Client: The target is a KOW domain-containing protein: MNNQSNPQLGQLVKIRKGRNADQAAVIVAIADSKFVYIADGDKRKFDQPKKKNILHLELQPMISSEVVNSLNESGRVTNGKLRYAVHSFQESTNIQAEEKGD

The starting antibody Fv is: VH: QVQLVQSGAEVKKPGASVKVSCKASGYISTGDQIHWVRQAPGQGLEWMGRISLILPLTKYAPRLQDRVTMTRDTSTSTVYMELSSLRSEDTAVYYCARAEDDTKLYWGQGTTVTVSS VL: DVVMTQSPLSLPVTLGQPASISCKSSQSLLNNNGDTLLNWFQQRPGQSPRRLIYWASDRASGVPDRFSGSGSGTDFTLKISRVEAEDVGVYYCMQSNPAPITFGQGTRLEIK

Predicted starting complex, target first:
């Protein structure tokens, strides 16, 4: 329960390990204290989300209000909204990297 | 084709609990939901809540949230609705309804729950 | 909670004649995708409900084209162009967003 380290619905994440490292996705469900479901609306569409150990994810401060609202209202989210959330996050990351000389 | 089968009728005393099952068949996707709707004798329909068939996403009607619990067993594609602290006003037919998306909806056959002394 | 108000609550109709049922919502049913989340259901005596219309005006699969839905904003109508004996039952409108999902009181259609 400590210090905003808890995953939240609609939260942006990066994958830490494996073939898909550094890919961004959105939390679409919380399974338990160890696992969440993620989707990006492209490789991991809402109808085929990926169950991931939270330790394999880098939780980001960005939370997509569009995804949260869709999930709360209907229990579903469109792949377009997921892609938009990921794109918005990637844009903010690219801007920060460019400012630091990356 | 019938895609939902509910458990049989139940007779309960006030203060007890009831657990109704709803088994889904066919292909199930992440967006599939089971809604629970009840209908008291001679009355209209009341939404009780919904549960995703695959994802741990559940929403309860605020009026019932203190007494209703919805769970699922993914190995059998079965959803359960449990209503506690039963009152005579809870006498109703309880329906599960499967929503695959905004355009497709299927209803179970209904389960009669009678609460009487 | 969104209040759904149907009229009439009782609708006796002669076979072969048209029928019309009104449903009003206490707020707009337009969602963020531009869809109007208004549904119509039919419940025949002793049976489970069956959806007739979704998105205010689209017929569900297998629903005869004598059933039609219309309306926008907060005012909606279900029409049956020529009532048949099998149409006897109770008709409900339902909004499906926001939660809690709410239904109209029902309109009992009877053949007179």
């Amino acid at each position: 329960m400590n210090n905003q380290s808890n995953p939240q619905l609609g939260q942006l994440v990066k994958i830490r390990k494996g073939r898909n490292a550094d890919q961004a996705a959105v939390i679409v469900a919380i399974a338990d204290s160890k696992f969440v479901y993620i989707a990006d609306g492209d490789k991991r569409k809402f109808d085929q989300p990926k169950k991931k150990n939270i330790l394999h994810l880098e939780l980001q401060p960005m939370i997509s209000s569009e995804v949260v609202n869709s999930l709360n209202e209907s229990g579903r989210v469109t792949n377009g909204k997921l892609r938009y959330a990921v794109h918005s996050f990637q844009e903010s990351t690219n801007i920060q990297a460019e400012e630091k000389g990356d | 084709q019938v895609q939902l089968v509910q458990s049989g009728a139940e007779v309960k005393k006030p203060g007890a609990s009831v657990k109704v099952s709803c088994k889904a068949s066919g292909y199930i996707s992440t967006g599939d939901q089971i809604h629970w709707v009840r209908q008291a004798p001679g009355q209209g329909l009341e939404w009780m809540g919904r549960i995703s068939l695959i994802l741990p996403l559940t929403k309860y009607a605020p009026r019932l949230q203190d007494r209703v619990t919805m769970t699922r067993d993914t190995s059998t594609s079965t959803v359960y609705m449990e209503l506690s602290s039963l009152r005579s006003e809870d006498t109703a037919v309880y329906y599960c309804a499967r929503a695959e998306d905004d355009t497709k909806l299927y209803w179970g056959q209904g389960t009669t729950v009678t609460v009487s002394s | 909670d969104v209040v759904m108000t149907q009229s009439p609550l009782s609708l006796p109709v002669t076979l072969g004649q048209p029928a019309s049922i009104s449903c009003k919502s206490s707020q707009s049913l337009l969602n963020n995708n531009g869809d109007t989340l208004l549904n119509w259901f039919q419940q025949r005596p002793g049976q489970s409900p069956r959806r007739l219309i979704y998105w205010a005006s689209d017929r569900a699969s297998g629903v005869p084209d004598r059933f039609s839905g219309s309306g926008s904003g907060t005012d909606f109508t279900l029409k049956i162009s020529r009532v048949e004996a099998e149409d006897v039952g109770v008709y409900y409108c339902m909004q499906s967003n926001p939660a809690p999902i709410t239904f109209g009181q029902g309109t009992r259609l009877e053949i007179k």

Consultant: All structures and effects on binding here are a model's predictions, not measurements.

Client: Numbering each chain sequentially, heavy Leu55 in CDR-H2 rests against target Ala29, Tyr37 and Phe46. Indicate whether L55D raises, lowers or preserves binding.

Consultant: It is predicted to lower it, and the candidate has no reliable pose. Aspartate probably pays to shed its water against this hydrophobic patch.

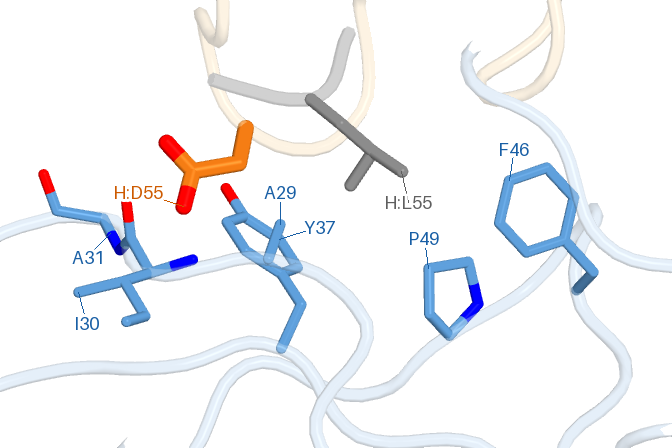
Heavy L55D laid onto the parent's pose near target Ala29, Tyr37 and Phe46, with the old side chain gray, the new one orange and target residues blue. In every panel, a dashed line is a polar contact in that particular model; the text goes by what most predictions agree on, which may be fewer bonds.

Client: Heavy Gly31 in CDR-H1 hydrogen-bonds through its backbone to target Arg76. Hypothetically, would G31W make binding worse or better?

Consultant: Worse, in the prediction. The antibody's placement becomes uncertain, perhaps because a loop lying so close to the target has no room for tryptophan.

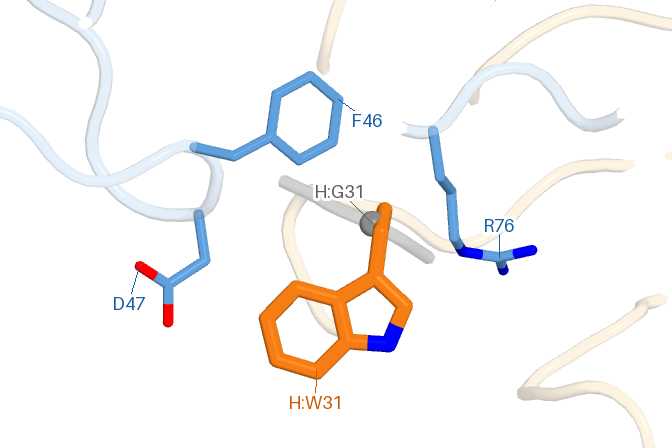
Heavy G31W with target Phe46, Asp47 and Arg76.

Client: Heavy Glu100 and Asp101 in CDR-H3 only graze target Arg76. Would ordering E100N+D101Q give me a better binder?

Consultant: No, a worse one is expected, with no dependable pose. Removing negative charge may weaken the attraction to that arginine, though neither replacement can be blamed individually.

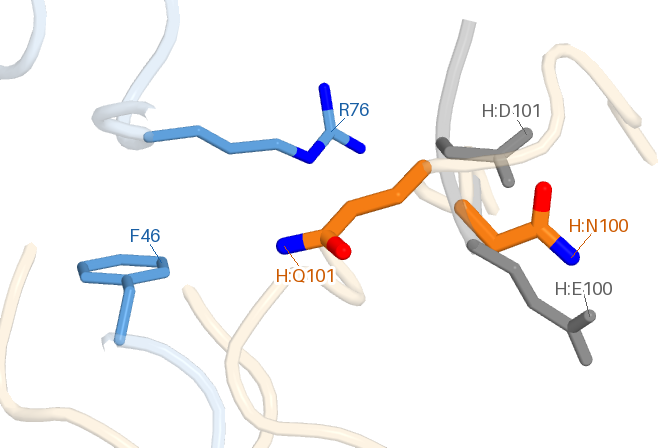
Heavy E100N+D101Q with target Phe46 and Arg76.

Client: Heavy Gln33 hydrogen-bonds to the target's Ser74 backbone and leans on its Arg76, while light Asn97 touches and hydrogen-bonds to target Glu73. True or false: heavy Q33E + light N97R weakens binding.

Consultant: True, predicted binding weakens, and no clear pose emerges. Glutamate cannot donate a hydrogen bond as glutamine does, and arginine may be too long despite its complementary charge. Either could be responsible.

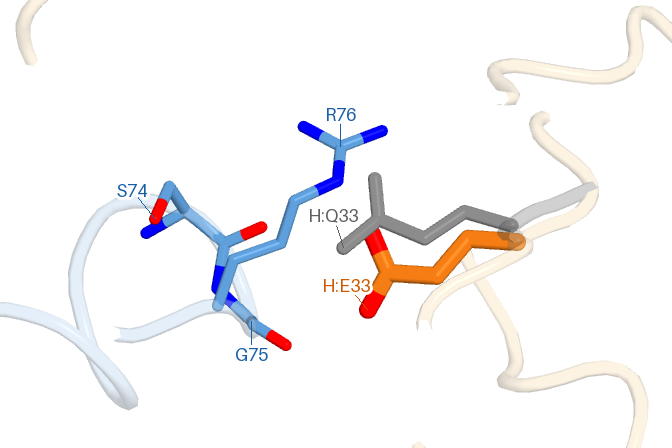
Heavy Q33E laid onto the parent's pose, with target Ser74, Gly75 and Arg76.

Client: Light Asn32 in CDR-L1 brushes target Glu73 and Lys81. How would you characterise the impact of N32D on the bound state?

Consultant: Its modelled stability is about the same, so the parent sequence stays. Aspartate makes no lasting contact; attraction to the lysine and repulsion from the glutamate may cancel.

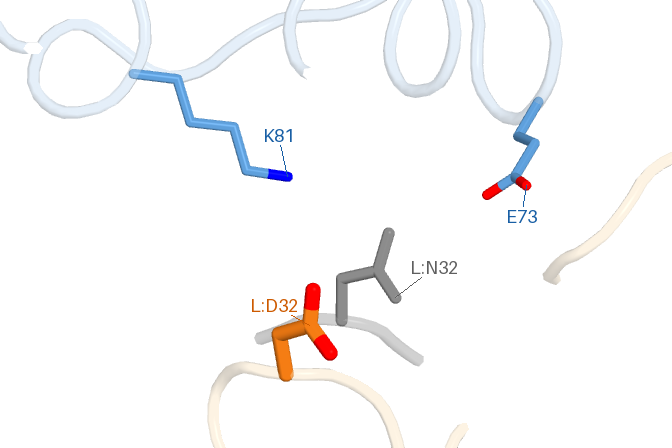
Light N32D with target Glu73 and Lys81.

Client: Heavy Thr30 in CDR-H1 hydrogen-bonds to the backbone of target Phe46 and Asp47, and sits against both and Pro49. Does T30A raise, lower or preserve binding?

Consultant: It raises predicted binding, and T30A enters the parent sequence. Alanine touches target Asp47 and Pro49 and forms a backbone-to-backbone hydrogen bond with Asp47, while heavy Leu57 gains contact with target Gly75. A small nonpolar side chain probably lets the main chains fit together better.

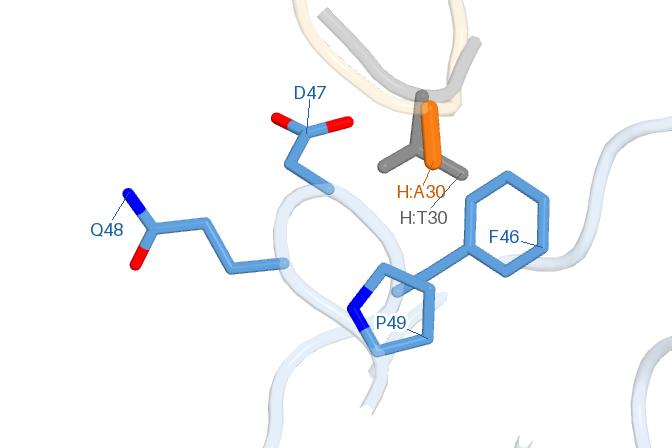
Heavy T30A with target Phe46, Asp47, Gln48 and Pro49.

Client: Heavy Pro56 lies on the target's strand residues Ala29, Ala31 and Tyr37. Would P56Y make binding worse or better?

Consultant: Worse, as modelled. Tyrosine keeps only target Ala31, and heavy Leu57 loses target Ala29. Proline's compact, rigid ring likely holds CDR-H2 snugly against the strands.

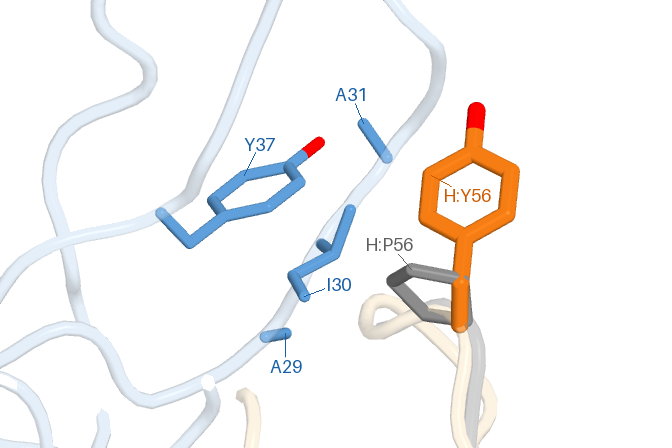
Heavy P56Y with target Ala29, Ile30, Ala31 and Tyr37.

Client: Heavy Arg50 in CDR-H2 presses against target Ser74. Would ordering R50S give me a better binder than I have now?

Consultant: No, the prediction is a far worse binder that cannot be placed reliably. Serine is presumably too short to reach the end of this target helix, where exposed backbone carbonyls tend to welcome positive charge.

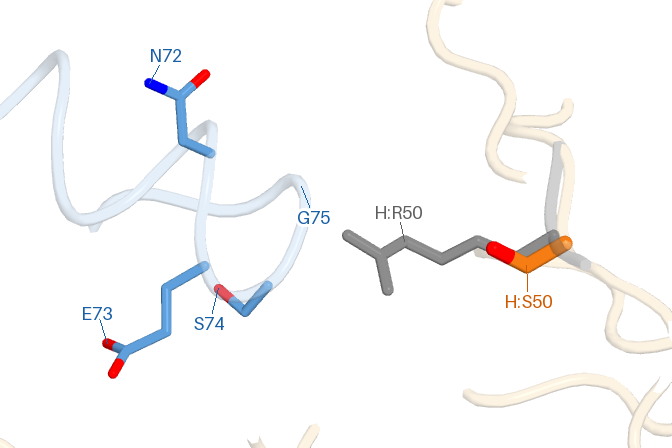
Heavy R50S with target Asn72, Glu73, Ser74 and Gly75.

Client: Heavy Ser29 contacts target Asp47, and light Asn31 skims target Glu73. True or false: heavy S29L + light N31D makes a weaker binder.

Consultant: True, it is computed to be weaker. Leucine still touches target Asp47, and heavy Gly31 gains a backbone hydrogen bond to it, but light Asp31 has no stable contact and heavy Leu57 loses target Gly75. A greasy side chain beside one acid, or a negative charge near another, could explain it.

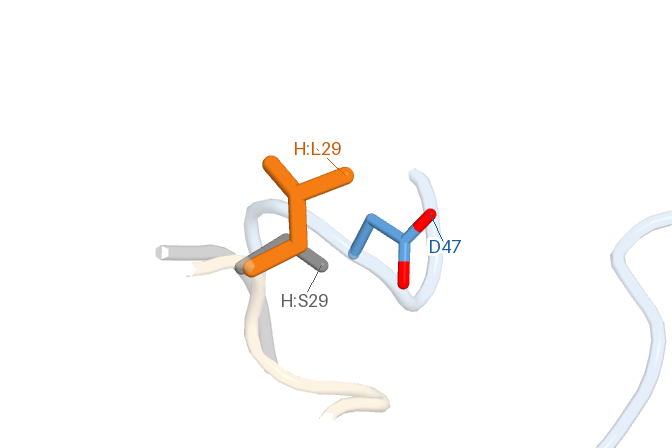
Heavy S29L with target Asp47.

Client: Heavy Ala30 nestles against target Asp47 and Pro49, sharing a backbone hydrogen bond with the former. How does A30R affect the bound state?

Consultant: The predicted bound state is greatly destabilised, leaving no trustworthy pose. Arginine might seem a natural partner for the aspartate, but its bulk probably keeps the backbones apart.

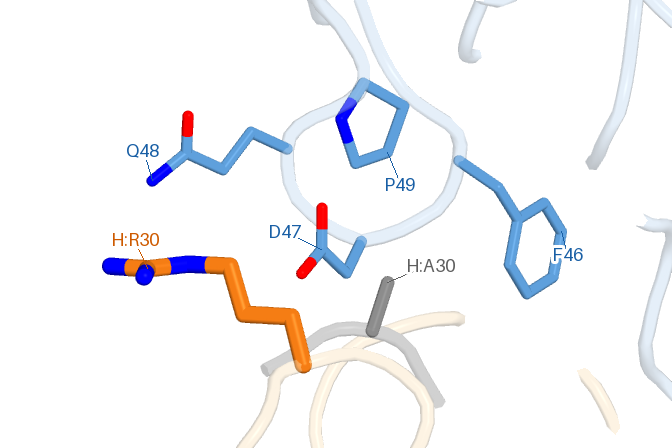
Heavy A30R with target Phe46, Asp47, Gln48 and Pro49.

Client: Heavy Ala30 has those same contacts, and heavy Leu57 rests on target Ala29 and Gly75. Indicate whether A30Y+L57Y raises, lowers or preserves binding.

Consultant: It sharply lowers expected binding, and the pose is unresolved. The aromatic rings may crowd closely fitting sites, but their effects cannot be separated.

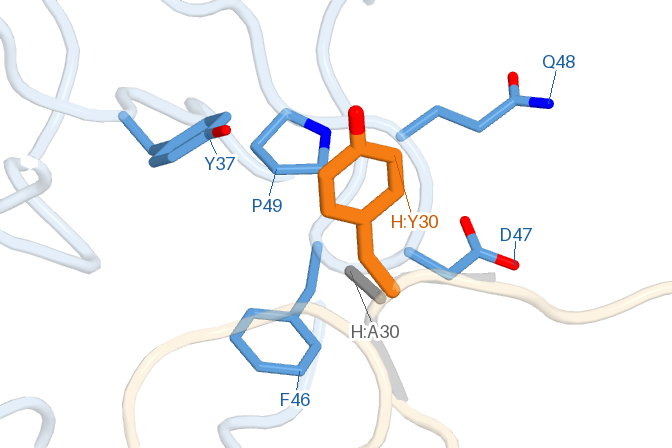
Heavy A30Y with target Tyr37, Phe46, Asp47 and Pro49.

Client: In the current parent sequence, light Asn32 hydrogen-bonds to target Lys81. Hypothetically, would N32S make binding worse or better?

Consultant: Better, by prediction, so N32S is carried forward. Serine hydrogen-bonds to target Ser70, Glu73 and Lys81, and its backbone also bonds to the latter two. A short, neutral side chain that both donates and accepts hydrogen bonds seems to suit this helical surface of mixed charge.

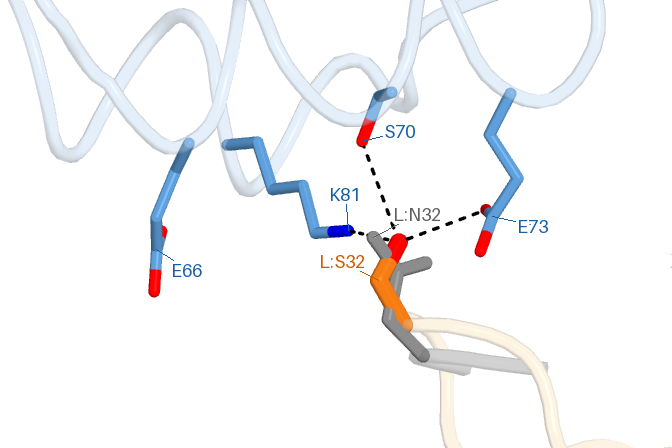
Light N32S with target Glu66, Ser70, Glu73 and Lys81.

Client: Back at heavy Ala30, against target Asp47 and Pro49, would ordering A30S give me a better binder?

Consultant: No, a worse one is predicted. Serine keeps alanine's contacts and adds hydrogen bonds to the backbone of target Phe46 and Asp47, so contacts alone do not explain it. As with threonine, burying a hydroxyl may cost more than its bonds repay.

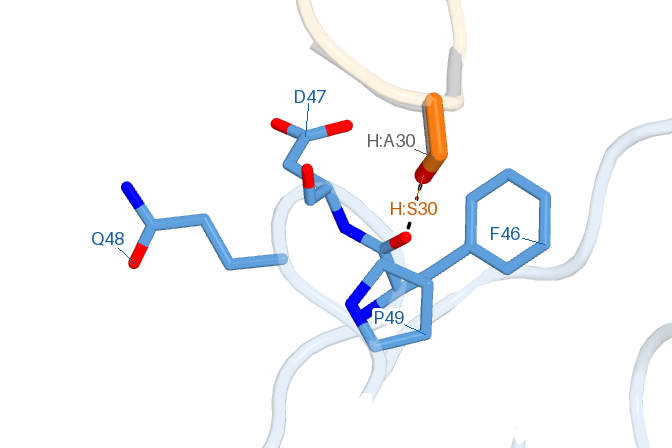
Heavy A30S with target Phe46, Asp47, Gln48 and Pro49.

Client: Heavy Ser29 sits against target Asp47. True or false: S29I weakens binding.

Consultant: True, modelled binding weakens. Isoleucine touches the same residue, so the cause is unclear. A small polar side chain may simply be a better neighbour for a carboxylate, which would also fit the leucine candidate.

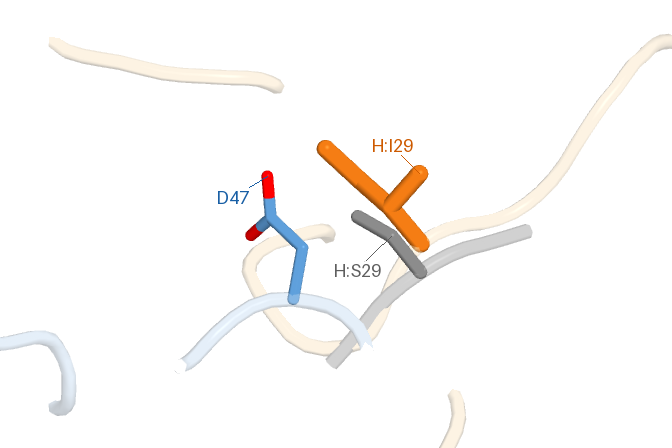
Heavy S29I with target Asp47.

Client: Heavy Leu57 contacts target Ala29 and Gly75, and light Asn33 hydrogen-bonds to target Lys81. What is the impact of heavy L57E + light N33D on the bound state?

Consultant: It is strongly destabilised in the prediction. Light Asp33 forms a salt bridge with target Lys81, and heavy Tyr27 and Ile28 gain hydrogen bonds to target Asp47 and Gln48, respectively. However, heavy Glu57 merely grazes target Gly75, heavy Arg50 leaves target Ser74, and light Ser32 loses side-chain bonds to target Ser70 and Lys81. Those losses apparently outweigh the gains, though neither replacement is isolated.

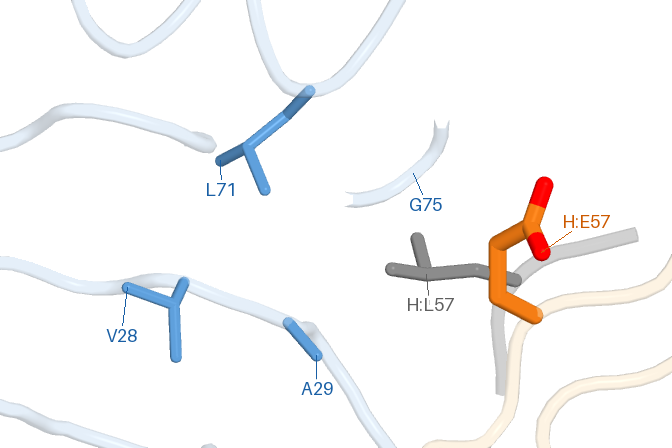
Heavy L57E with target Val28, Ala29, Leu71 and Gly75.

Client: Heavy Ala30 meets target Asp47 and Pro49, and light Asn97 lies against target Glu73. Does heavy A30V + light N97V raise, lower or preserve binding?

Consultant: It greatly lowers computed binding. Heavy Val30 keeps the packing but loses the backbone bond, and light Val97 hardly reaches the glutamate. Heavy Arg50 gains a bond to the target's Asn72 backbone, but heavy Tyr27, Ser29 and Leu57 all lose contacts. Valine's branching may displace CDR-H1, or CDR-L3 may miss its polar side chain.

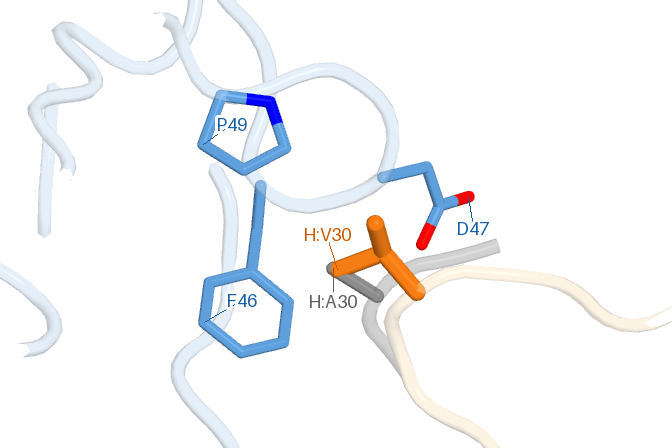
Heavy A30V with target Phe46, Asp47 and Pro49.

Client: Light Asp35 in CDR-L1 and light Ile101 in CDR-L3 have no consistent target contact. Would D35N+I101Y make binding worse or better?

Consultant: Better, as predicted, and both join the parent sequence. Light Asn35 still makes no firm contact, light Tyr101 brushes target Glu73, and heavy Arg50 gains a hydrogen bond to the target's Ser74 backbone. The benefit may be indirect, through loop support or less negative charge, and could come from either replacement.

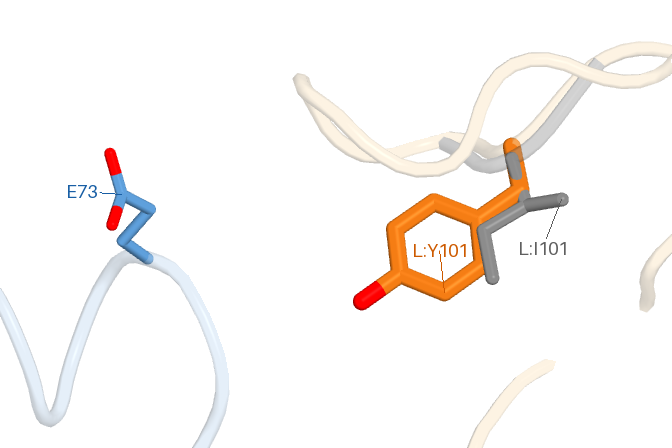
Light I101Y with target Glu73.

Client: Heavy Leu55 covers target Ala29, Tyr37 and Phe46, and the backbone of heavy Ala99 hydrogen-bonds to target Arg76. Would ordering L55E+A99Y give me a better binder?

Consultant: No, a far worse one is expected, with no credible pose. Glutamate probably suits the hydrophobic patch as poorly as aspartate does, and tyrosine may also distort CDR-H3.

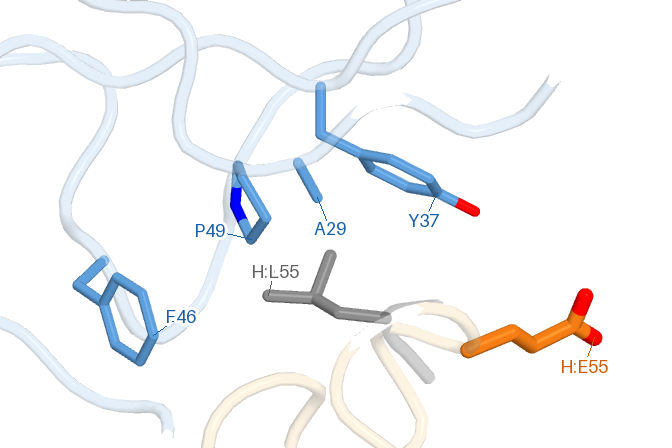
Heavy L55E with target Ala29, Tyr37, Phe46 and Pro49.

Client: Which candidate ranks highest overall?

Consultant: The one with heavy T30A and light N32S+D35N+I101Y. Its predicted binding is far better than the start's, and its interface is modelled with confidence. Its sequence is: VH: QVQLVQSGAEVKKPGASVKVSCKASGYISAGDQIHWVRQAPGQGLEWMGRISLILPLTKYAPRLQDRVTMTRDTSTSTVYMELSSLRSEDTAVYYCARAEDDTKLYWGQGTTVTVSS VL: DVVMTQSPLSLPVTLGQPASISCKSSQSLLNSNGNTLLNWFQQRPGQSPRRLIYWASDRASGVPDRFSGSGSGTDFTLKISRVEAEDVGVYYCMQSNPAPYTFGQGTRLEIK

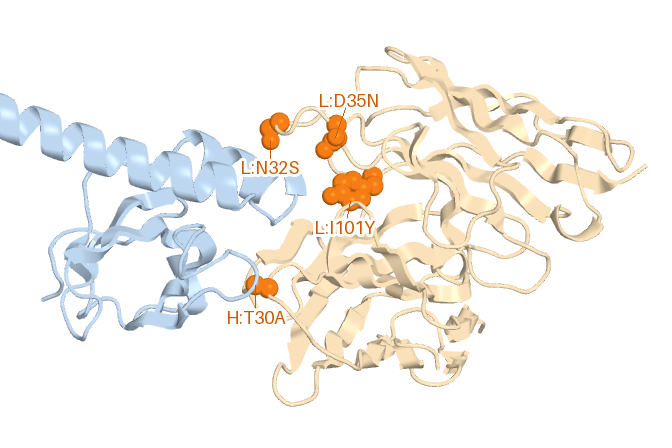
The whole final complex, with the target pale blue, the binder pale orange and side chains that differ from the start as orange spheres.

Client: What does this target want from a binder?

Consultant: The predictions favour compact hydrophobic residues, heavy Leu55, Pro56 and Leu57, over the patch around target Ala29, Tyr37 and Phe46. Beside the target's Asp47 loop they favour small ones: heavy Ser29, Ala30 and Gly31, with alanine preferred even to serine at position 30.

The rest is mostly polar. Target Arg76 is held by heavy Gln33, the backbones of heavy Gly31 and Ala99, and a salt bridge from heavy Asp102, apparently helped by neighbouring acids. Target Ser74 calls for the long heavy Arg50, while target Glu73 and Lys81 suit the neutral, polar light Ser32, Asn33 and Asn97. Light Asn35 and Tyr101 are favoured as a pair.

The predictions argue against acids on the hydrophobic patch, bulk at heavy positions 29 to 31 or 56, and shortening heavy Arg50. They also warn against counting on an extra hydrogen bond or salt bridge without checking the surrounding fit.